Student: The target is ethyl tert-butyl ether degradation protein EthD from Novosphingobium: MVKMRMIALTTPKPGREQEFHDWYNNCHLPELVNQFGFTQASRWELVAKLMGSDTNPYLAIYEWEAEDPMAFLGQMGEAAQSGKLTQSDAQDFGTCYTAVFQALGEPVLPS

The starting binder is this nanobody: DVQLQASGGGSVQAGGSLRLSCVASQNVFRNTLAGWYRQVPGSQRERVALIAVVGTDYAGSVEGRFTISRDNAKNSIYLQMNNLKPEDSAVYYCRADTWFGYWGQGTQVTVSS

Co-folded model of the target and the binder:
């Protein structure tokens, strides 16, 4: 089993922040977890940038394990196109970043 | 808008080879999940081959015979199809699977017995 993460860095459209959060919390996150086989998902708010380019104010992290990461990605792409996801236009899709990562090794713990 | 142009289809005898190409108008294949799908009349599209940063995946019916590849400099993906069988006959579609999913128009592959 390979440990997997998907991250989504997102920005709501100006003036539509509450609509974006309501959709994300009540529709988007639950639908993805229940339809895509993620084991859990969580949302995070930017506290401070410590280095680098500007980034989005909101982060979602989706977690799962896969026996075959490539097969999972294929199935996820098909599920996203199934028409069973509630859509919203409260997100600024021009500035979002979504990507899938797999573990390179074991976590490093404090000594 | 992103446009994908699939080409390279045609008619061949069983055991033959074809190479499909898919060229994108923008850099949508770099670091993304991309792939080839096929469809026969009356059936749903089926996944044939996928390529991502870390690897590839193939449908069991084509594994060992088909090879997907990517050339980021040419905004292209390819499908090398060897040892073709009549059951490989279909319209082949390329896709850049970037959440919104960009599809090419199909290219017909016909394999005669």

Tutor: The structures and binding outcomes here are all model predictions, so experiments might show something different.

Student: Does T56Y improve the binder's predicted binding to the target?

Tutor: No, it makes predicted binding worse. The binder's T56, in the CDR2 loop, only grazes the target's M70, and tyrosine does the same. The large ring finds no new partner, though the contacts don't show why it does harm. The starting sequence remains the working design.

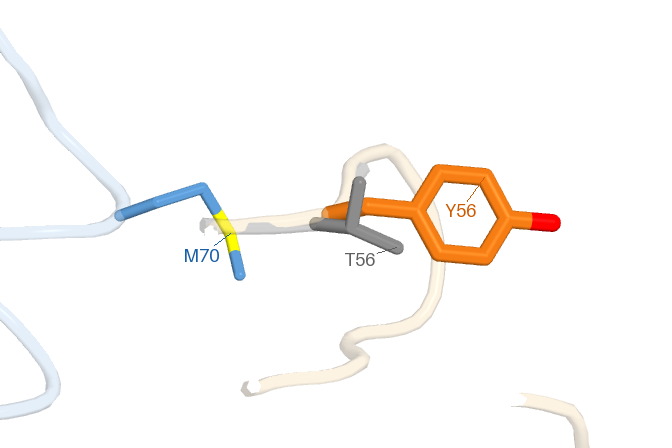
Binder substitution T56Y beside target M70, with the old side chain in gray, the new one in orange and the target's residue in blue. The close-ups each come from a single predicted structure, whose polar contacts are dashed; the text goes by what most predictions agree on, which may be fewer bonds.

Student: True or false: G55F would cost the binder some of its binding.

Tutor: True, a large loss is predicted. G55 in CDR2 lies at the edge of the target's M70, and with phenylalanine there the binder can't be placed reliably. Glycine needs little room and permits unusual backbone turns, so a bulky ring may crowd the site or distort the loop. G55 stays.

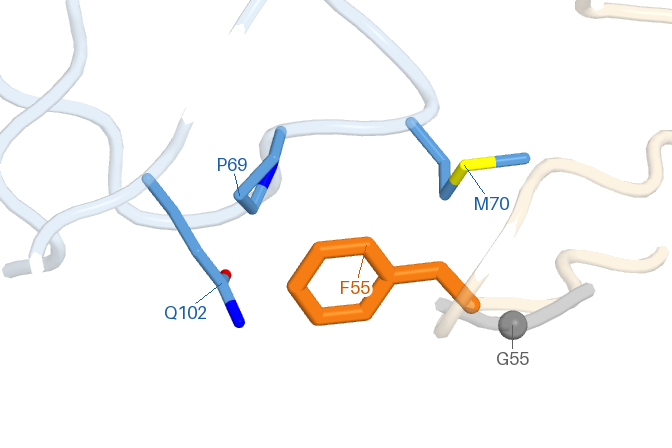
Binder substitution G55F with target P69, M70 and Q102.

Student: Tell me plainly whether making A52S, D57Y and D97Y together helps or harms binding.

Tutor: It helps in the prediction, and this becomes the working design. In CDR2, S52 rests against the target's M70 as alanine did. The old D57 also touches M70 but sits near the target's D68, negative charge beside negative charge. Tyrosine removes that pairing and lies against the target's A71.

In CDR3, D97 only brushes the target's L73 and G77, whereas Y97 settles onto G77. A glycine in a helix leaves an open patch that a flat ring can cover. The binder's framework also gains hydrogen bonds, from Y37 to the target's E78 and from W103 to its Q81. Less repulsion and closer packing are both plausible causes, but this step can't divide the credit.

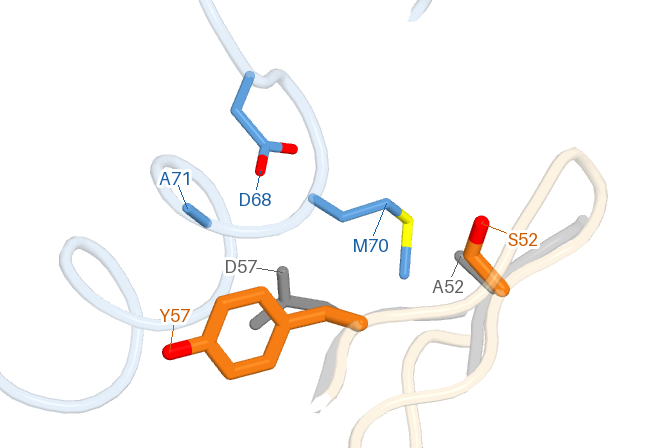
Binder substitutions D57Y and A52S with target D68, M70 and A71.

Student: Rate G55N, R95G and Y97D as a set: helps, hurts, or neutral?

Tutor: It hurts predicted binding, so none is kept. N55 now leans on the target's M70, as does the binder's Y57. D97 still meets the target's G77 and adds a hydrogen bond to its Q81. However, glycine at 95 gives up arginine's hydrogen bond to the G77 backbone, and the binder's W99 loses contact with the target's M6. A more flexible CDR3 might be responsible, but no substitution is isolated.

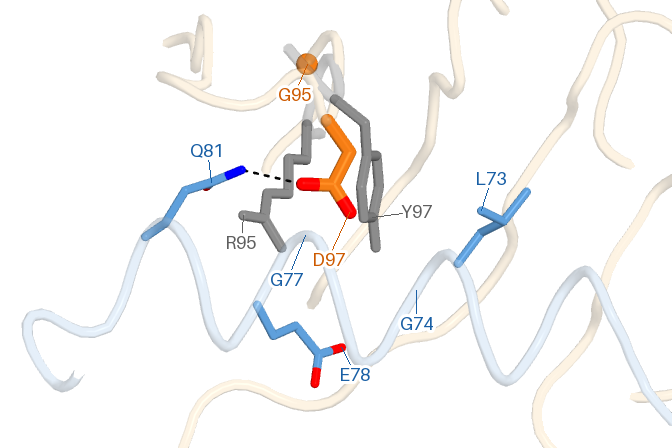
Binder substitutions Y97D and R95G with target L73, G74, G77, E78 and Q81.

Student: I'm thinking about S52R for the binder. Worth it?

Tutor: Probably not; binding is predicted to fall sharply. Serine fits directly against the target's M70, while arginine leaves no trustworthy model of the complex. Alanine and serine both fit here, which suggests a space too tight or too nonpolar for a long, charged side chain. S52 stays.

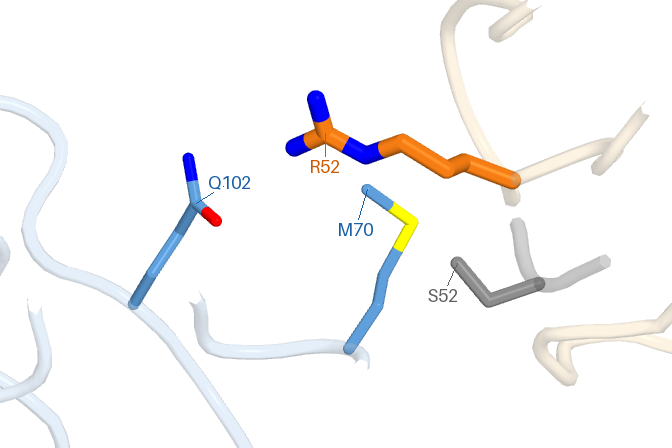
Binder substitution S52R with target M70 and Q102.

Student: Where does the L50F variant stand relative to the working design?

Tutor: Far behind in predicted binding, so it is dropped. L50 in CDR2 lightly touches the target's M70 and G74. Phenylalanine presses against G74, and the binder's Y57 gains contact with M70. Those additions don't explain the loss, though the rigid ring may fit poorly so near the target's helix.

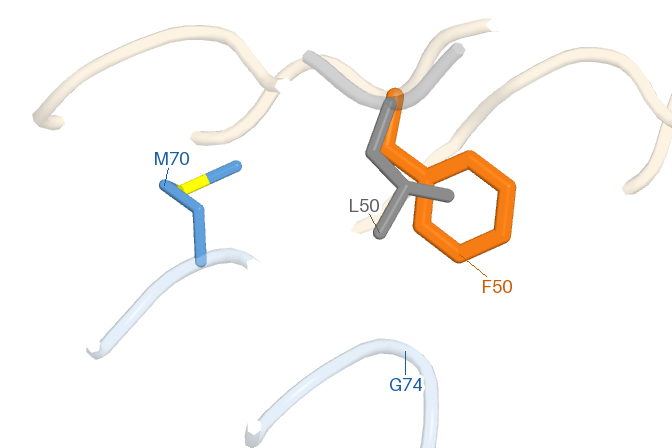
Binder substitution L50F with target M70 and G74.

Student: Does combining I51L, G55T and Y57N improve binding?

Tutor: No, predicted binding is much worse, and the working design stands. Beforehand, the binder's I51 and G55 skim the target's M70, and its Y57 lies on the target's A71. Afterward, the modelled complex is too uncertain to read contacts from. Losing the tyrosine ring could matter, but so could either of the other CDR2 changes.

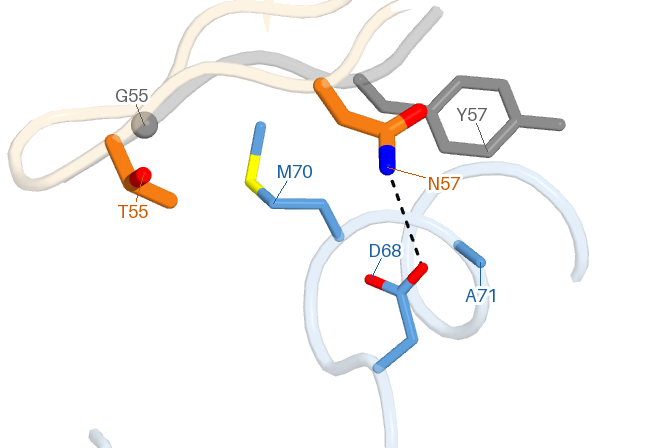
Binder substitutions Y57N and G55T with target D68, M70 and A71.

Student: True or false: L50D would cost the binder some binding.

Tutor: True, and the computed loss is large. Aspartate keeps leucine's faint contact with the target's M70 but not with G74. The binder's R47 loses both its packing against G74 and its salt bridge to the target's E78, and the binder's Y37 stops resting on E78. New contacts, from binder V54 to target Q102 and a salt bridge from binder R95 to E78, don't compensate. A charge in place of leucine may unsettle the neighboring framework side chains, so L50 stays.

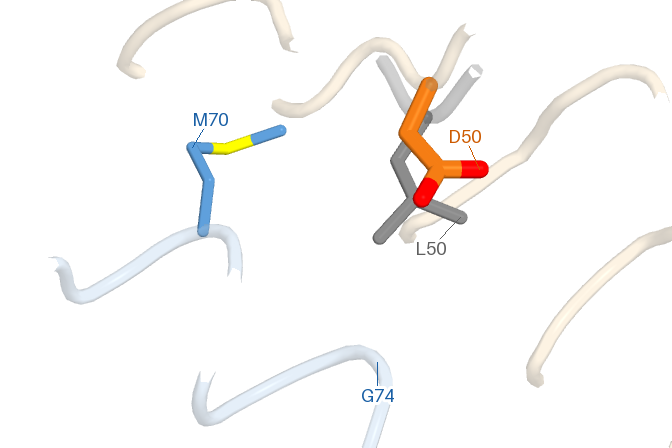
Binder substitution L50D with target M70 and G74.

Student: Tell me plainly whether L50I helps or harms.

Tutor: It harms predicted binding, though less than phenylalanine or aspartate, and it isn't kept. Isoleucine sits more firmly on the target's M70 than leucine does. Since the two match in size and are both nonpolar, the likely inference is that shape matters here, down to where the side chain branches.

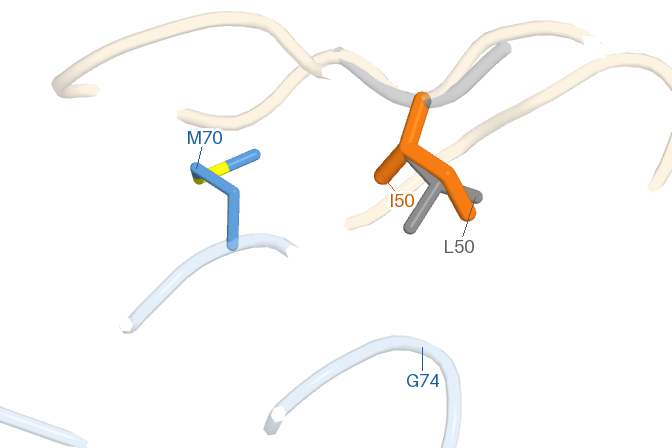
Binder substitution L50I with target M70 and G74.

Student: How would you rate G55T, T56V and F100W together: helps, hurts, or neutral?

Tutor: Hurts, by a wide predicted margin. The binder's T55 and Y57 both come to rest on the target's M70, while V56 grazes it as threonine did. In CDR3, W100 keeps phenylalanine's contact with the target's F93 and makes a backbone hydrogen bond to its Q81. These contacts don't account for the drop, and all three substitutions are discarded.

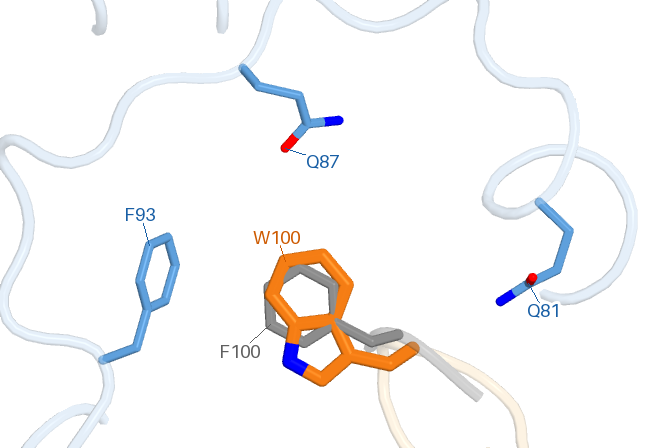
Binder substitution F100W with target Q81, Q87 and F93.

Student: What about I51V? Is it worth making?

Tutor: Probably, yes. A gain in binding is predicted, and V51 joins the working design. Both isoleucine and valine make only glancing contact with the target's M70, so the interface offers no direct explanation. Valine is one carbon smaller with the same branching near the backbone, and it may let CDR2 settle more comfortably.

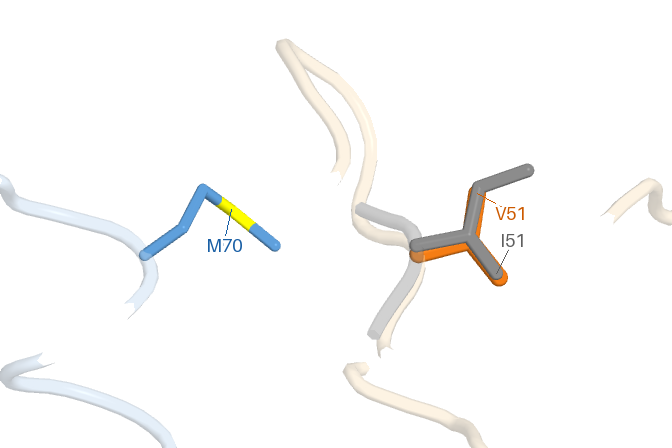
Binder substitution I51V with target M70.

Student: Where does R95V stand against that working design?

Tutor: Ahead in predicted binding, so it is carried forward. R95, at the base of CDR3, hydrogen-bonds to the target's Q81 and the backbone of its G77, while valine has no lasting contact with the target. The gain therefore isn't visible in the contacts. Arginine is costly to immobilize and strip of water, and compact valine may support the loop's base better. Glycine, part of an earlier losing combination, would offer no such support.

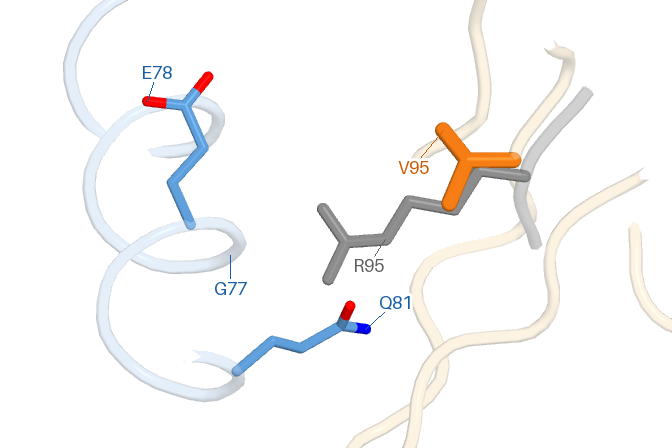
Binder substitution R95V with target G77, E78 and Q81.

Student: Do Y57D, W99L and G101S together improve binding?

Tutor: No, they make predicted binding far worse and are set aside. The binder's Y57 now covers the target's M70 and A71; aspartate keeps only M70 and brings negative charge back beside the target's D68. W99 in CDR3 nestles among the target's nonpolar M6, L32 and F36, whereas the smaller leucine merely brushes its A80 and F93.

Where the binder's G101 skims the target's Q81, S101 hydrogen-bonds to the target's G77 backbone. The binder's W103 gains packing against Q81, but its F100 loses a backbone hydrogen bond there, and its R47 loses hold of the target's G74 and E78. Repulsion and a vacated hydrophobic patch are both reasonable suspects.

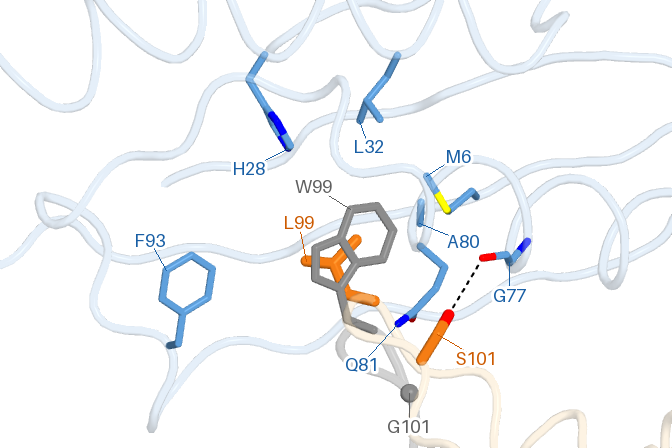
Binder substitutions W99L and G101S with target residues including M6, L32, G77, A80, Q81 and F93.

Student: True or false: L33I would cost some binding.

Tutor: False; predicted binding is about the same. At this CDR1 position, both side chains lie against the target's L73, so this nonpolar contact seems less particular about shape than binder position 50. With no gain, the working design keeps L33.

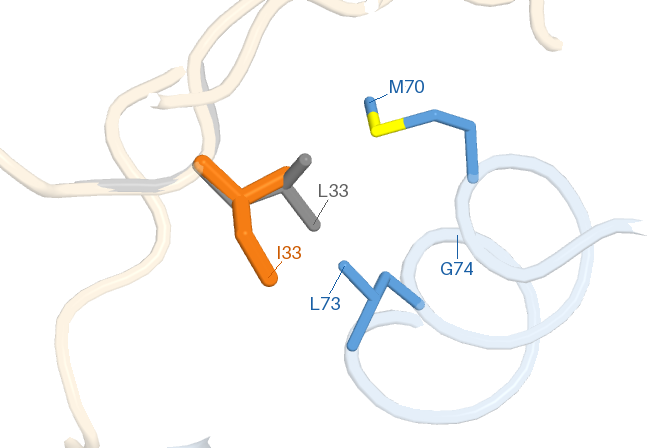
Binder substitution L33I with target M70, L73 and G74.

Student: Plainly, does the combination of L33M, V54W and Y57N help or harm?

Tutor: It harms predicted binding severely and is rejected. In the working design, L33 meets the target's L73, V54 just reaches its Q102, and Y57 covers its M70 and A71. The variant has no dependable placement on the target. Tryptophan may be too bulky, and both combinations containing Y57N end this way, but neither singles out a cause.

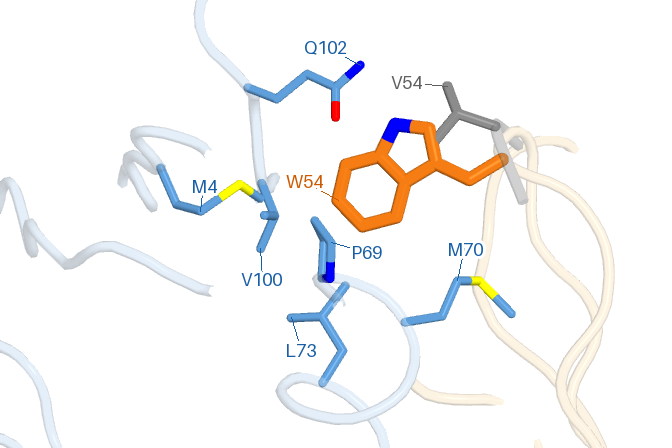
Binder substitution V54W with target M4, P69, M70, L73, V100 and Q102.

Student: Rate L50F now that V51 and V95 are in place: helps, hurts, or neutral?

Tutor: Hurts, again with a large predicted loss. Leucine skims the target's M70 and G74, while this time phenylalanine skims only M70. The binder's R47, V54 and Y97 gain packing on the target's E78, Q102 and Q81, respectively. The same result with different contacts suggests that the ring itself suits this position poorly, and L50 remains.

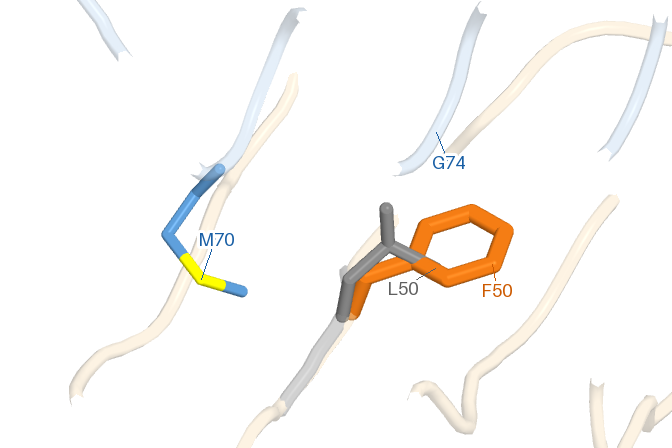
Binder substitution L50F beside target M70 and G74.

Student: Is L50F worth making together with Y97W and G101A?

Tutor: Probably not; binding is predicted to fall steeply, so the working design is unchanged. F50 presses on the target's G74, W97 extends tyrosine's contact with the target's G77 to E78 and Q81, and A101 sits against Q81 more firmly than glycine. Yet the binder's F100 and W103 both lose their hydrogen bonds to Q81. Added bulk may displace those bonds, although L50F alone already causes a large loss, so the other two can't be judged separately.

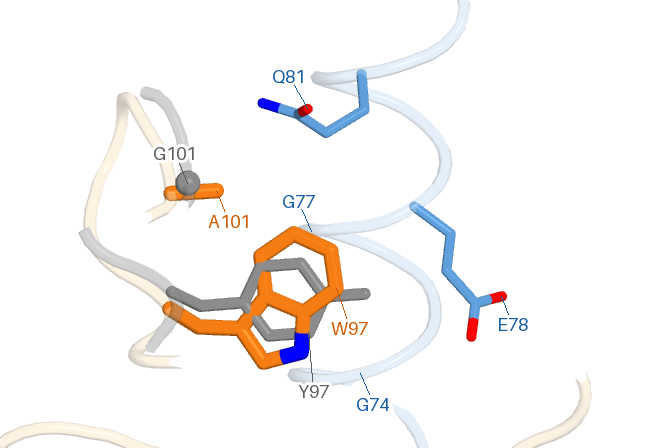
Binder substitutions Y97W and G101A with target G74, G77, E78 and Q81.

Student: Where does Y57D by itself stand relative to the working design?

Tutor: Far behind in predicted binding, so Y57 stays. Tyrosine spans the target's M70 and A71. Aspartate keeps M70 but sits close to the target's negatively charged D68, and the binder's R47 slips off the target's G74. This step isolates position 57 and supports the idea that D57Y contributes to the earlier gain, probably through both packing and relief of repulsion.

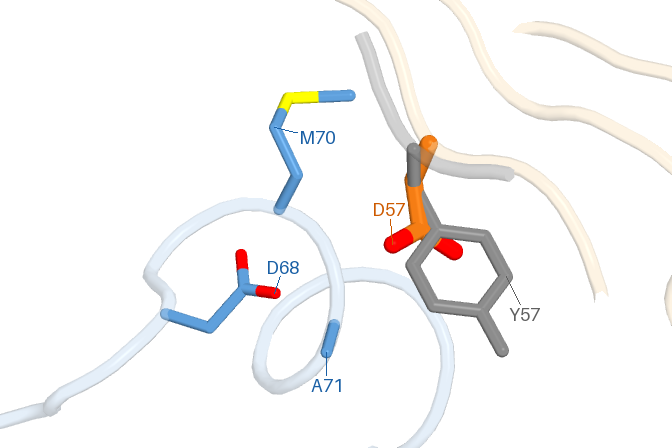
Binder substitution Y57D with target D68, M70 and A71.

Student: Which design is best overall?

Tutor: The one carrying I51V, A52S, D57Y, R95V and D97Y. Its predicted binding is far better than the starting design's, and its interface is modelled with confidence.

Its sequence is: DVQLQASGGGSVQAGGSLRLSCVASQNVFRNTLAGWYRQVPGSQRERVALVSVVGTYYAGSVEGRFTISRDNAKNSIYLQMNNLKPEDSAVYYCVAYTWFGYWGQGTQVTVSS

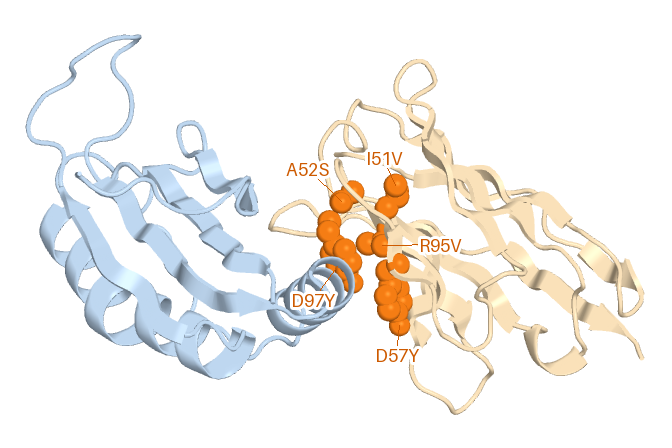
The whole final complex, with the target in pale blue, the binder in pale orange and the side chains that differ from the start as orange spheres.

Student: So what does this target want from a binder?

Tutor: The predictions favor close, largely nonpolar packing along the target's helix from M70 to Q81. The binder supplies a small residue at 52 against M70, tyrosine at 57 over M70 and A71, leucine or isoleucine at 33 against L73, and tyrosine at 97 over G77. Beyond the helix, the aromatic W99 meets the target's M6, L32 and F36, and F100 meets its F93, though the evidence for binder positions 97, 99 and 100 comes from combined substitutions.

Polar contacts complete the modelled interface: the binder's Y37 and R47 hold the target's E78, while its W103 and F100 backbone hold the target's Q81. Binder positions with little direct contact matter too, with leucine favored at 50 and valine at 51 and 95.

The predictions argue against aspartate at binder position 57, arginine at 52, large rings at 55 or 56, and phenylalanine, aspartate or isoleucine at 50. They also caution against adding bulk just to gain contacts, since several variants that touch the target in new places are expected to bind less well.